Minibinder substitutions against a molybdopterin synthase sulfur carrier subunit

The target is a bacterial molybdopterin synthase sulfur carrier subunit.

Target sequence: MRVNVHFYGFVRDVVDTSRIAIETSQDISVRELLDLASKRFGEALRERLLSGSGELQANVRVFVGEDETASLETPISDGQNGSTEVKVFVLSATAGG

Starting binder sequence: MSEEERRERAEELVRDAVEMLREFLEDMEEESAESPDERKKQARIFERAARWALRQIKEALSQ

Folding the sequences together gives this model.
């Protein structure tokens, strides 16, 4: 299974490309997908996406296909042609800089 | 938080939201150019992301 992950918003400075492909031999959860992306891009990405308790940050939204995910435990299944699109939207509320 | 600080935070969120959504629109043009059904699905994702961004901006103004 191939998962194409797209990043939008206040995440572009911690990823060196706006999209990546992750290939897996089995279904994985949204949490597992984000963990794999974080291993590739580093702890800075994890800190943008997850709280210290491992919950999705309030300023982050994840879509699997056209469905907004309700939980990080949501399984990602095969899409058409053996690939699935995941879109990660990140906002920031910063005072400056 | 002062009213001025809330306003400044909300303005930065607006800029972030606009940039985020612009990035999505560029991808949507690349990925869905040839299929009306795919364009409709991408438009639905855009609407949901935009509504969520508006909620974040409204919450920043009200805190």
């Amino acid at each position: 299974m191939r998962v194409n992950v797209h990043f939008y918003g206040f995440v572009r400075d911690v990823v060196d490309t706006s999209r990546i492909a992750i290939e897996t031999s089995q279904d994985i959860s949204v949490r597992e997908l984000l963990d794999l992306a974080s291993k590739r891009f580093g702890e800075a990405l994890r800190e943008r996406l997850l709280s210290g308790s491992g919950e999705l940050q309030a300023n982050v939204r994840v879509f699997v296909g056209e469905d907004e995910t309700a939980s990080l435990e949501t399984p990602i299944s095969d899409g058409q042609n053996g690939s699935t699109e995941v879109k990660v939207f990140v906002l920031s509320a910063t005072a400056g800089g | 938080m002062s009213e001025e600080e809330r306003r400044e935070r909300a303005e930065e969120l607006v800029r972030d939201a606009v940039e985020m959504l612009r990035e999505f629109l560029e991808d949507m043009e690349e990925e869905s150019a040839e299929s009306p059904d795919e364009r409709k699905k991408q438009a639905r994702i855009f609407e949901r992301a935009a509504r969520w961004a508006l909620r974040q901006i409204k919450e920043a103004l009200s805190q």

All structures and binding outcomes here come from computation, and none has been measured.

The first step changes binder aspartate 16 to glutamate and tryptophan 52 to phenylalanine. Asp16, in helix 1, grazes target Leu91 and Ser92, while Trp52, in helix 2, lies against target Asn59, Val60, Arg61, Phe89 and Leu91. The predicted affinity of the pair exceeds that of the starting design, and this variant becomes the parent. Phe52 keeps the same partners. Glu16 hydrogen bonds to the side chain and backbone of Ser92, and binder Arg9 gains hydrogen bonds to target Ser92 and Ala93. Glutamate's longer reach may help, but neither substitution is tested alone.

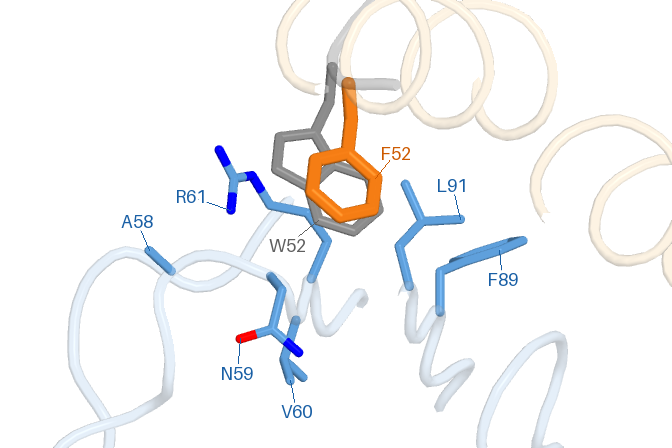
Tryptophan 52 to phenylalanine beside target Asn59, Val60, Arg61, Phe89 and Leu91, with the old side chain gray, the new one orange and target residues blue. Dashes in these pictures mark polar contacts in a single prediction; the text follows the consensus of the predictions, so the two can differ.

Next, binder lysine 40 changes to arginine, at a helix 2 position with no lasting target contact. When this is introduced, predicted binding holds steady, and the parent stays. Arg40 also finds no partner. Binder Arg9 loses its hydrogen bonds, which suggests they are dispensable.

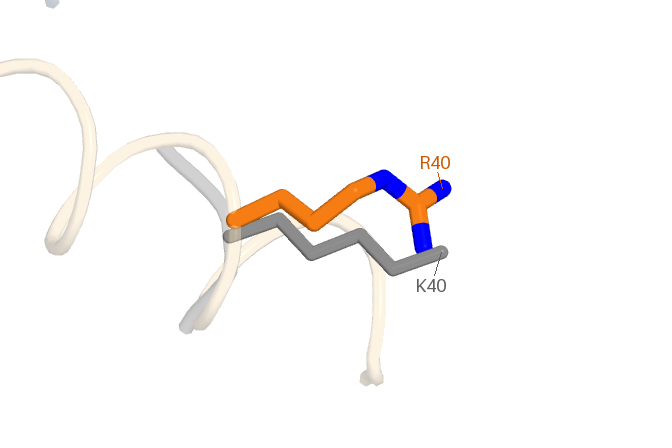
Lysine 40 to arginine, with no target residue close enough to draw.

The third step changes binder phenylalanine 24 to asparagine and arginine 48 to isoleucine. Phe24 rests on target Tyr8, Lys87 and Phe89, and Arg48 on target Phe63. Binding is expected to decrease sharply, and the pair is dropped. The complex cannot be modelled reliably, so the new contacts are unknown. A small polar residue probably covers the aromatic patch poorly, though Ile48 may share the blame.

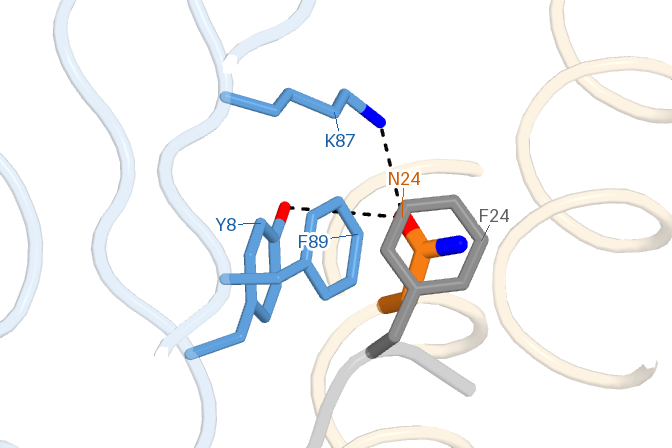
Phenylalanine 24 to asparagine, near target Tyr8, Lys87 and Phe89.

Step four changes binder glutamate 16 to histidine and glutamate 23 to serine. Glu16 hydrogen bonds to target Ser92. Glu23 forms a salt bridge with target Arg12 and a hydrogen bond to the target backbone at Gly9. In the model, the pair seems to strongly disfavor complex formation, and the parent is retained. His16 keeps a hydrogen bond to Ser92 but not to its backbone, and the short, neutral Ser23 only skims the target. Losing the salt bridge and backbone bonds is a plausible cause.

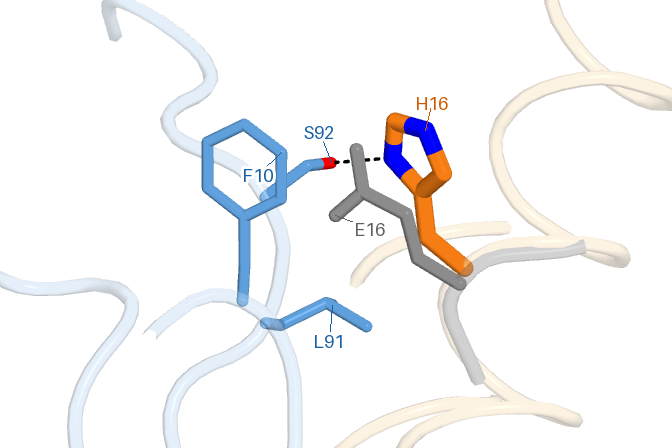
Glutamate 16 to histidine, near target Phe10, Leu91 and Ser92.

At the binder's N terminus, methionine 1, which brushes target Gly97, changes to phenylalanine. Predicted affinity turns out essentially unchanged, so the parent stays. Phe1 makes no persistent contact, and a salt bridge appearing between binder Glu31 and target Arg19 brings no evident benefit.

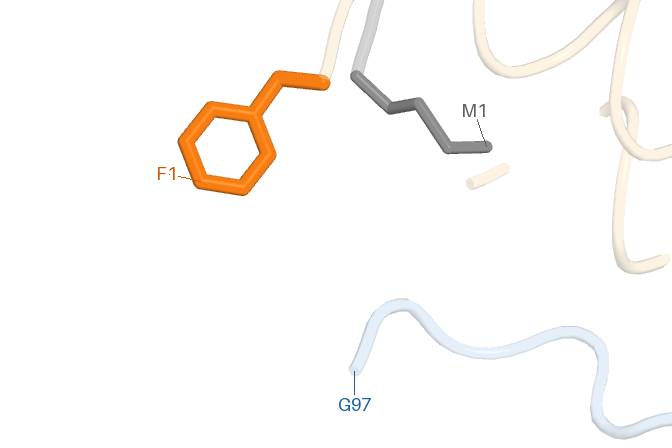
Methionine 1 to phenylalanine, near target Gly97.

Step six changes binder leucine 13 to alanine and glutamate 30 to aspartate, both in helix 1. Leu13 lightly touches target Leu91, Ser92 and Thr94, and Glu30 forms a salt bridge with target Arg19. The pair may render the binder far less potent in the prediction, and it is discarded. Neither new residue holds a contact, although binder Glu31 picks up Arg19. Aspartate may be too short for the bridge, and alanine may leave a gap beside the target's C-terminal loop.

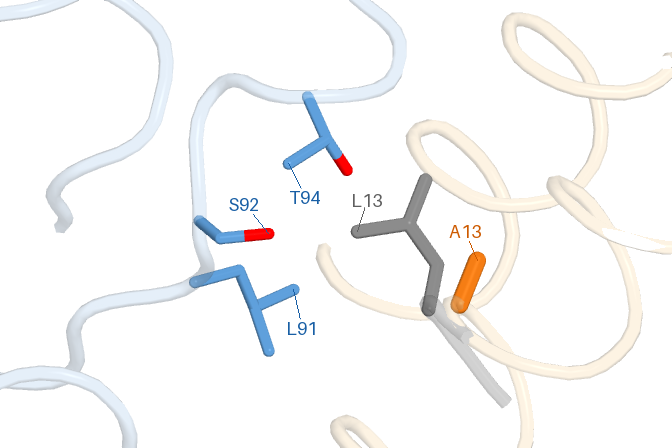
Leucine 13 to alanine, near target Leu91, Ser92 and Thr94.

The seventh step changes binder glutamate 31 to threonine and isoleucine 45 to arginine. In this parent Glu31 only grazes target His6, while Ile45 sits against target Phe63, Glu66, Lys87 and Phe89. The computed affinity trails the parent's by a wide margin, and the pair is set aside. Thr31 has no stable partner. Arg45 touches Glu66 and hydrogen bonds to the target backbone at Gly65, but leaves both phenylalanines and Lys87. That lost packing is a likely cost, though the two effects cannot be separated.

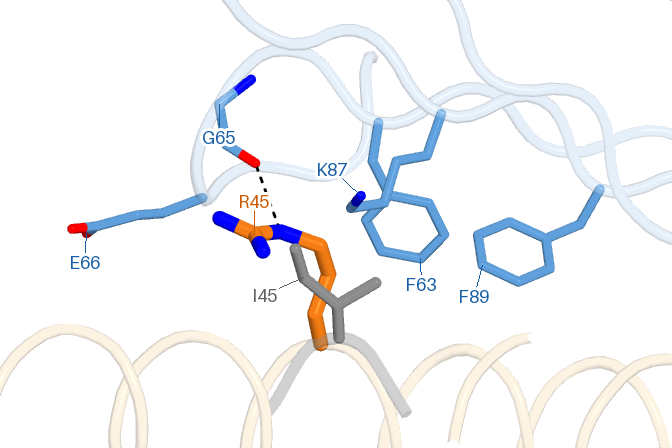
Isoleucine 45 to arginine, among target Phe63, Gly65, Glu66, Lys87 and Phe89.

Next comes binder methionine 20 to alanine. From helix 1, Met20 nestles against target Tyr8, Gly9, Phe89 and Leu91. With this substitution, predicted binding declines steeply, and Met20 is kept. Ala20 reaches only Tyr8, so its methyl group probably leaves a hydrophobic hollow unfilled.

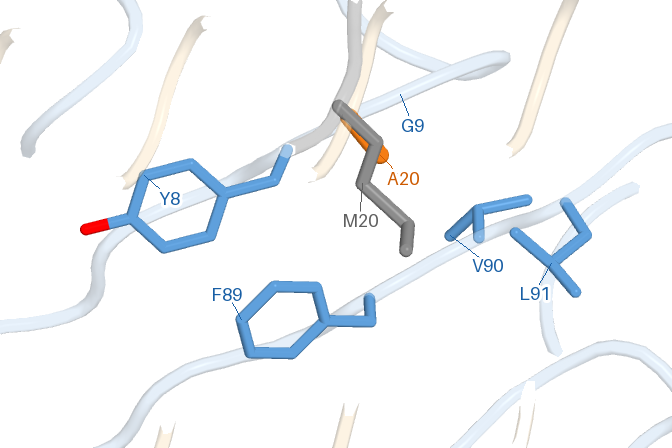
Methionine 20 to alanine, among target Tyr8, Gly9, Phe89 and Leu91.

Step nine changes binder phenylalanine 24 to tyrosine, where the ring meets target Tyr8, Lys87 and Phe89. Binding is expected to increase, and this variant becomes the parent. Tyr24 has the same partners, so the contacts do not explain the gain. The ring preserves the packing, and the hydroxyl may suit the polar surroundings of Lys87.

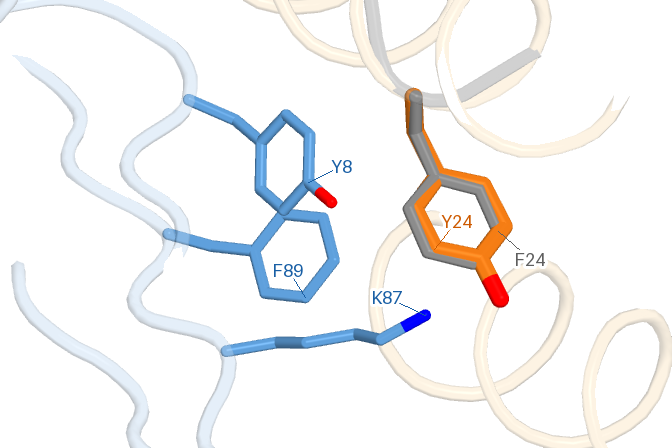
Phenylalanine 24 to tyrosine, near target Tyr8, Lys87 and Phe89.

The tenth step changes binder valine 14 to glycine, at a helix 1 position without a regular target partner. This seems to leave modelled complex formation unaffected, and it is not carried forward. Gly14 is likewise out of contact, and glycine's usual cost to helix stability does not show in the result.

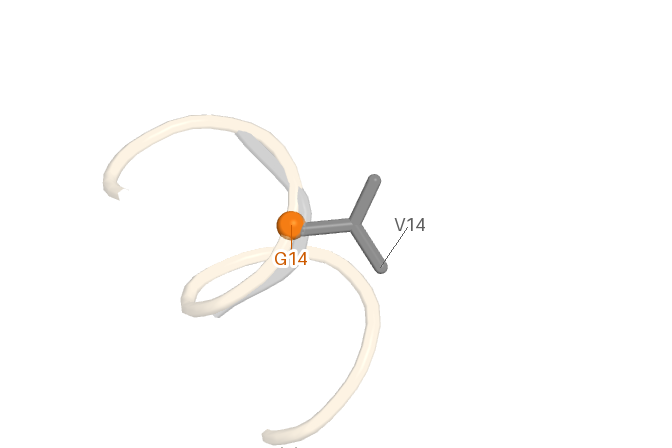
Valine 14 to glycine, with no target residue within drawing range.

Step eleven changes binder glutamate 31 to leucine and arginine 55 to phenylalanine. Glu31 now forms a salt bridge with target Lys87 while lying near the like charge of target Glu85. Arg55 lies near another like charge, target Arg61. Predicted affinity turns out lower, and the parent stays. Neither hydrophobic replacement settles on the target, so losing the salt bridge may outweigh any relief from repulsion.

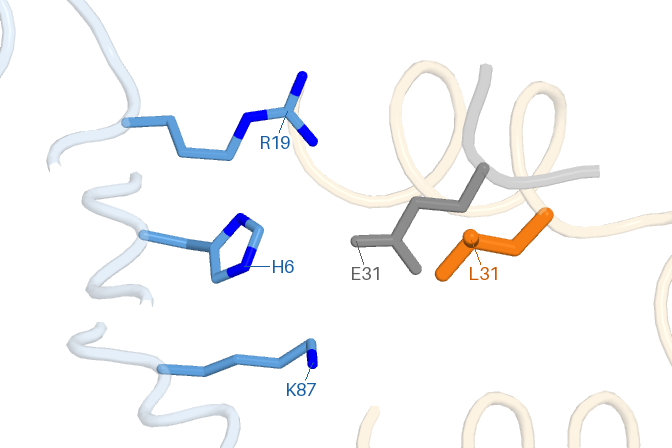
Glutamate 31 to leucine, near target His6, Arg19 and Lys87.

The twelfth step changes binder leucine 13 to valine and glutamate 16 to phenylalanine. Leu13 skims target Leu91 and Ser92, and Glu16 hydrogen bonds to Ser92. The model suggests the pair may render the binder much less potent, and it is dropped. Val13 makes only glancing contact. Phe16 lies against target Phe10 and Ser92, but its side chain cannot form the hydrogen bonds. A new hydrogen bond from binder Tyr24 to target Lys87 does not compensate. As with histidine, a ring at position 16 may be a poor replacement for glutamate, though each comes with a second substitution.

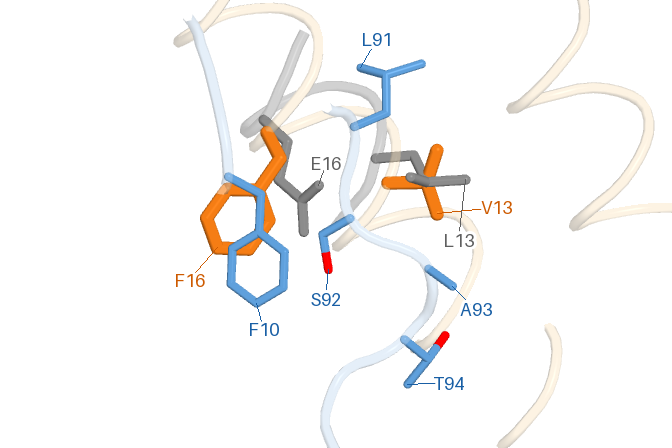
Glutamate 16 to phenylalanine and leucine 13 to valine, near target Phe10, Leu91, Ser92, Ala93 and Thr94.

Step thirteen changes binder alanine 17 to serine and proline 36 to arginine. Ala17 brushes target Leu91, and Pro36, in helix 2, has no lasting contact. The predicted affinity about equals that of the parent, which is retained. Ser17 brushes Leu91 in the same way and Arg36 finds no partner, leaving the interface much as it was.

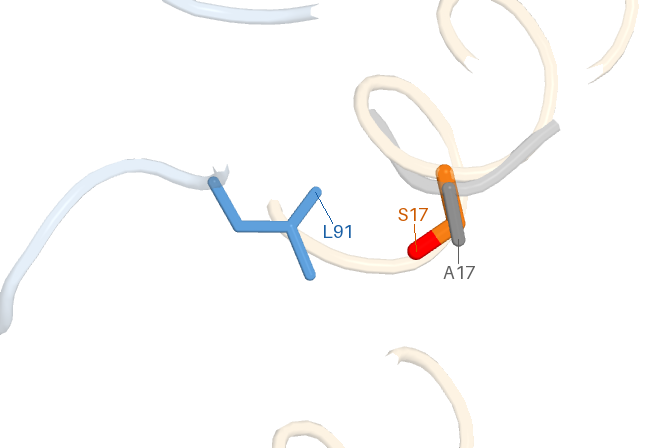
Alanine 17 to serine, near target Leu91.

Next, binder methionine 20 changes to tyrosine, at the site lined by target Tyr8, Gly9, Phe89 and Leu91. When this is introduced, computed binding declines sharply, and Met20 stays. Tyr20 touches Gly9, Leu91 and now target Phe10, but loses Tyr8 and Phe89. Binder Phe52 also leaves Phe89, and binder Asp27 loses its hydrogen bond to target His6, while binder Arg48 gains a salt bridge with target Glu68. Taken with the alanine result, this suggests that the site needs enough bulk to fill it, in a shape that a rigid ring does not supply.

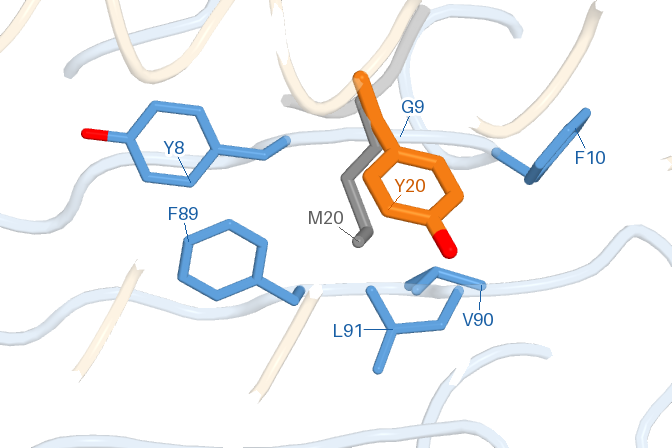
Methionine 20 to tyrosine, among target Tyr8, Gly9, Phe10, Phe89 and Leu91.

Step fifteen changes binder lysine 40 to arginine again, now alongside Tyr24. Lys40 still has no persistent target contact. Binding is expected to stay level with the parent, which is kept. Arg40 remains off the interface, where exchanging one positive residue for another presumably matters little.

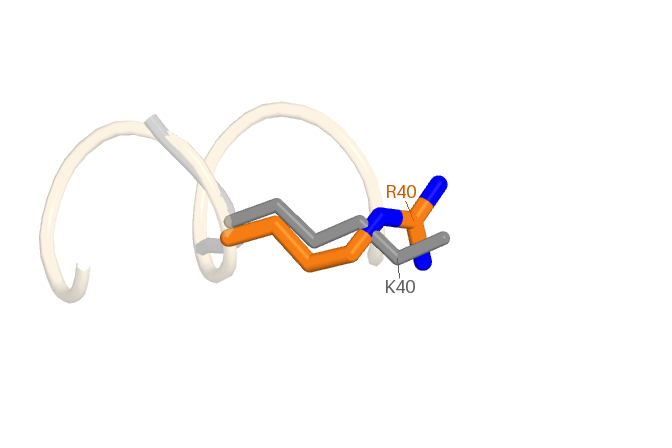
Lysine 40 to arginine in the Tyr24 parent, with no target residue near enough to draw.

Step sixteen changes binder aspartate 27 to threonine. Asp27 rests against target Tyr8, hydrogen bonds to it and to target His6, and forms a salt bridge with target Arg19. The substitution seems to strongly disfavor predicted complex formation, and it is discarded. No dependable model of the complex emerges. Threonine is neutral and branched, and probably cannot serve these polar partners as a carboxylate does.

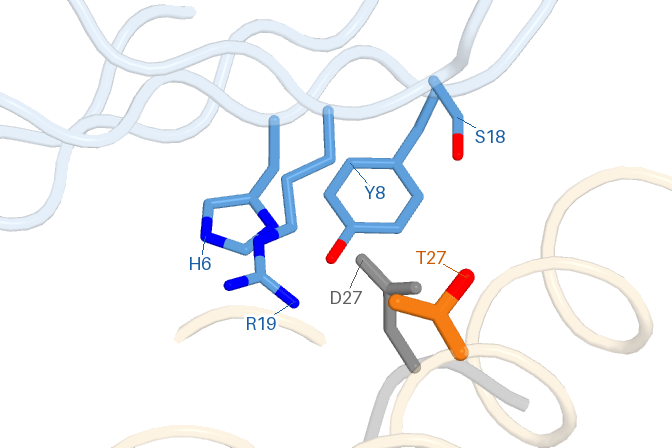
Aspartate 27 to threonine, near target His6, Tyr8, Ser18 and Arg19.

The best design overall is the parent from step nine, carrying aspartate 16 to glutamate, phenylalanine 24 to tyrosine and tryptophan 52 to phenylalanine. It is predicted to bind better than the starting design, and its interface is modelled with confidence.

Final binder sequence: MSEEERRERAEELVREAVEMLREYLEDMEEESAESPDERKKQARIFERAARFALRQIKEALSQ

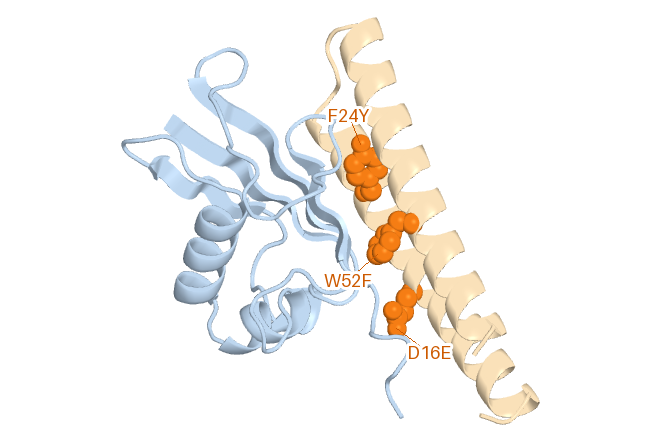
The whole final complex, with the target pale blue, the binder pale orange and the side chains that differ from the start as orange spheres.

The predictions favor a binder that covers target Tyr8, Phe63, Phe89 and Leu91 with well-fitted hydrophobic side chains. On the binder, that means flexible methionine at 20, an aromatic ring at 24, preferably tyrosine, isoleucine at 45 and an aromatic ring at 52. Around this patch they favor acidic binder residues: Glu16 for target Ser92, Glu23 for Arg12 and the Gly9 backbone, Asp27 for His6, Tyr8 and Arg19, Glu30 for Arg19, and Glu31 for Lys87. The evidence is most direct at binder positions 20, 24 and 27, each of which is changed alone.

The predictions argue against alanine or tyrosine at binder position 20 and threonine at 27. Less certainly, because the substitutions come in pairs, they argue against shrinking Leu13, putting a charge at 45, or shortening or neutralizing the glutamates. Binder positions 1, 14, 17, 36 and 40 tolerate the substitutions tried but offer no predicted gain.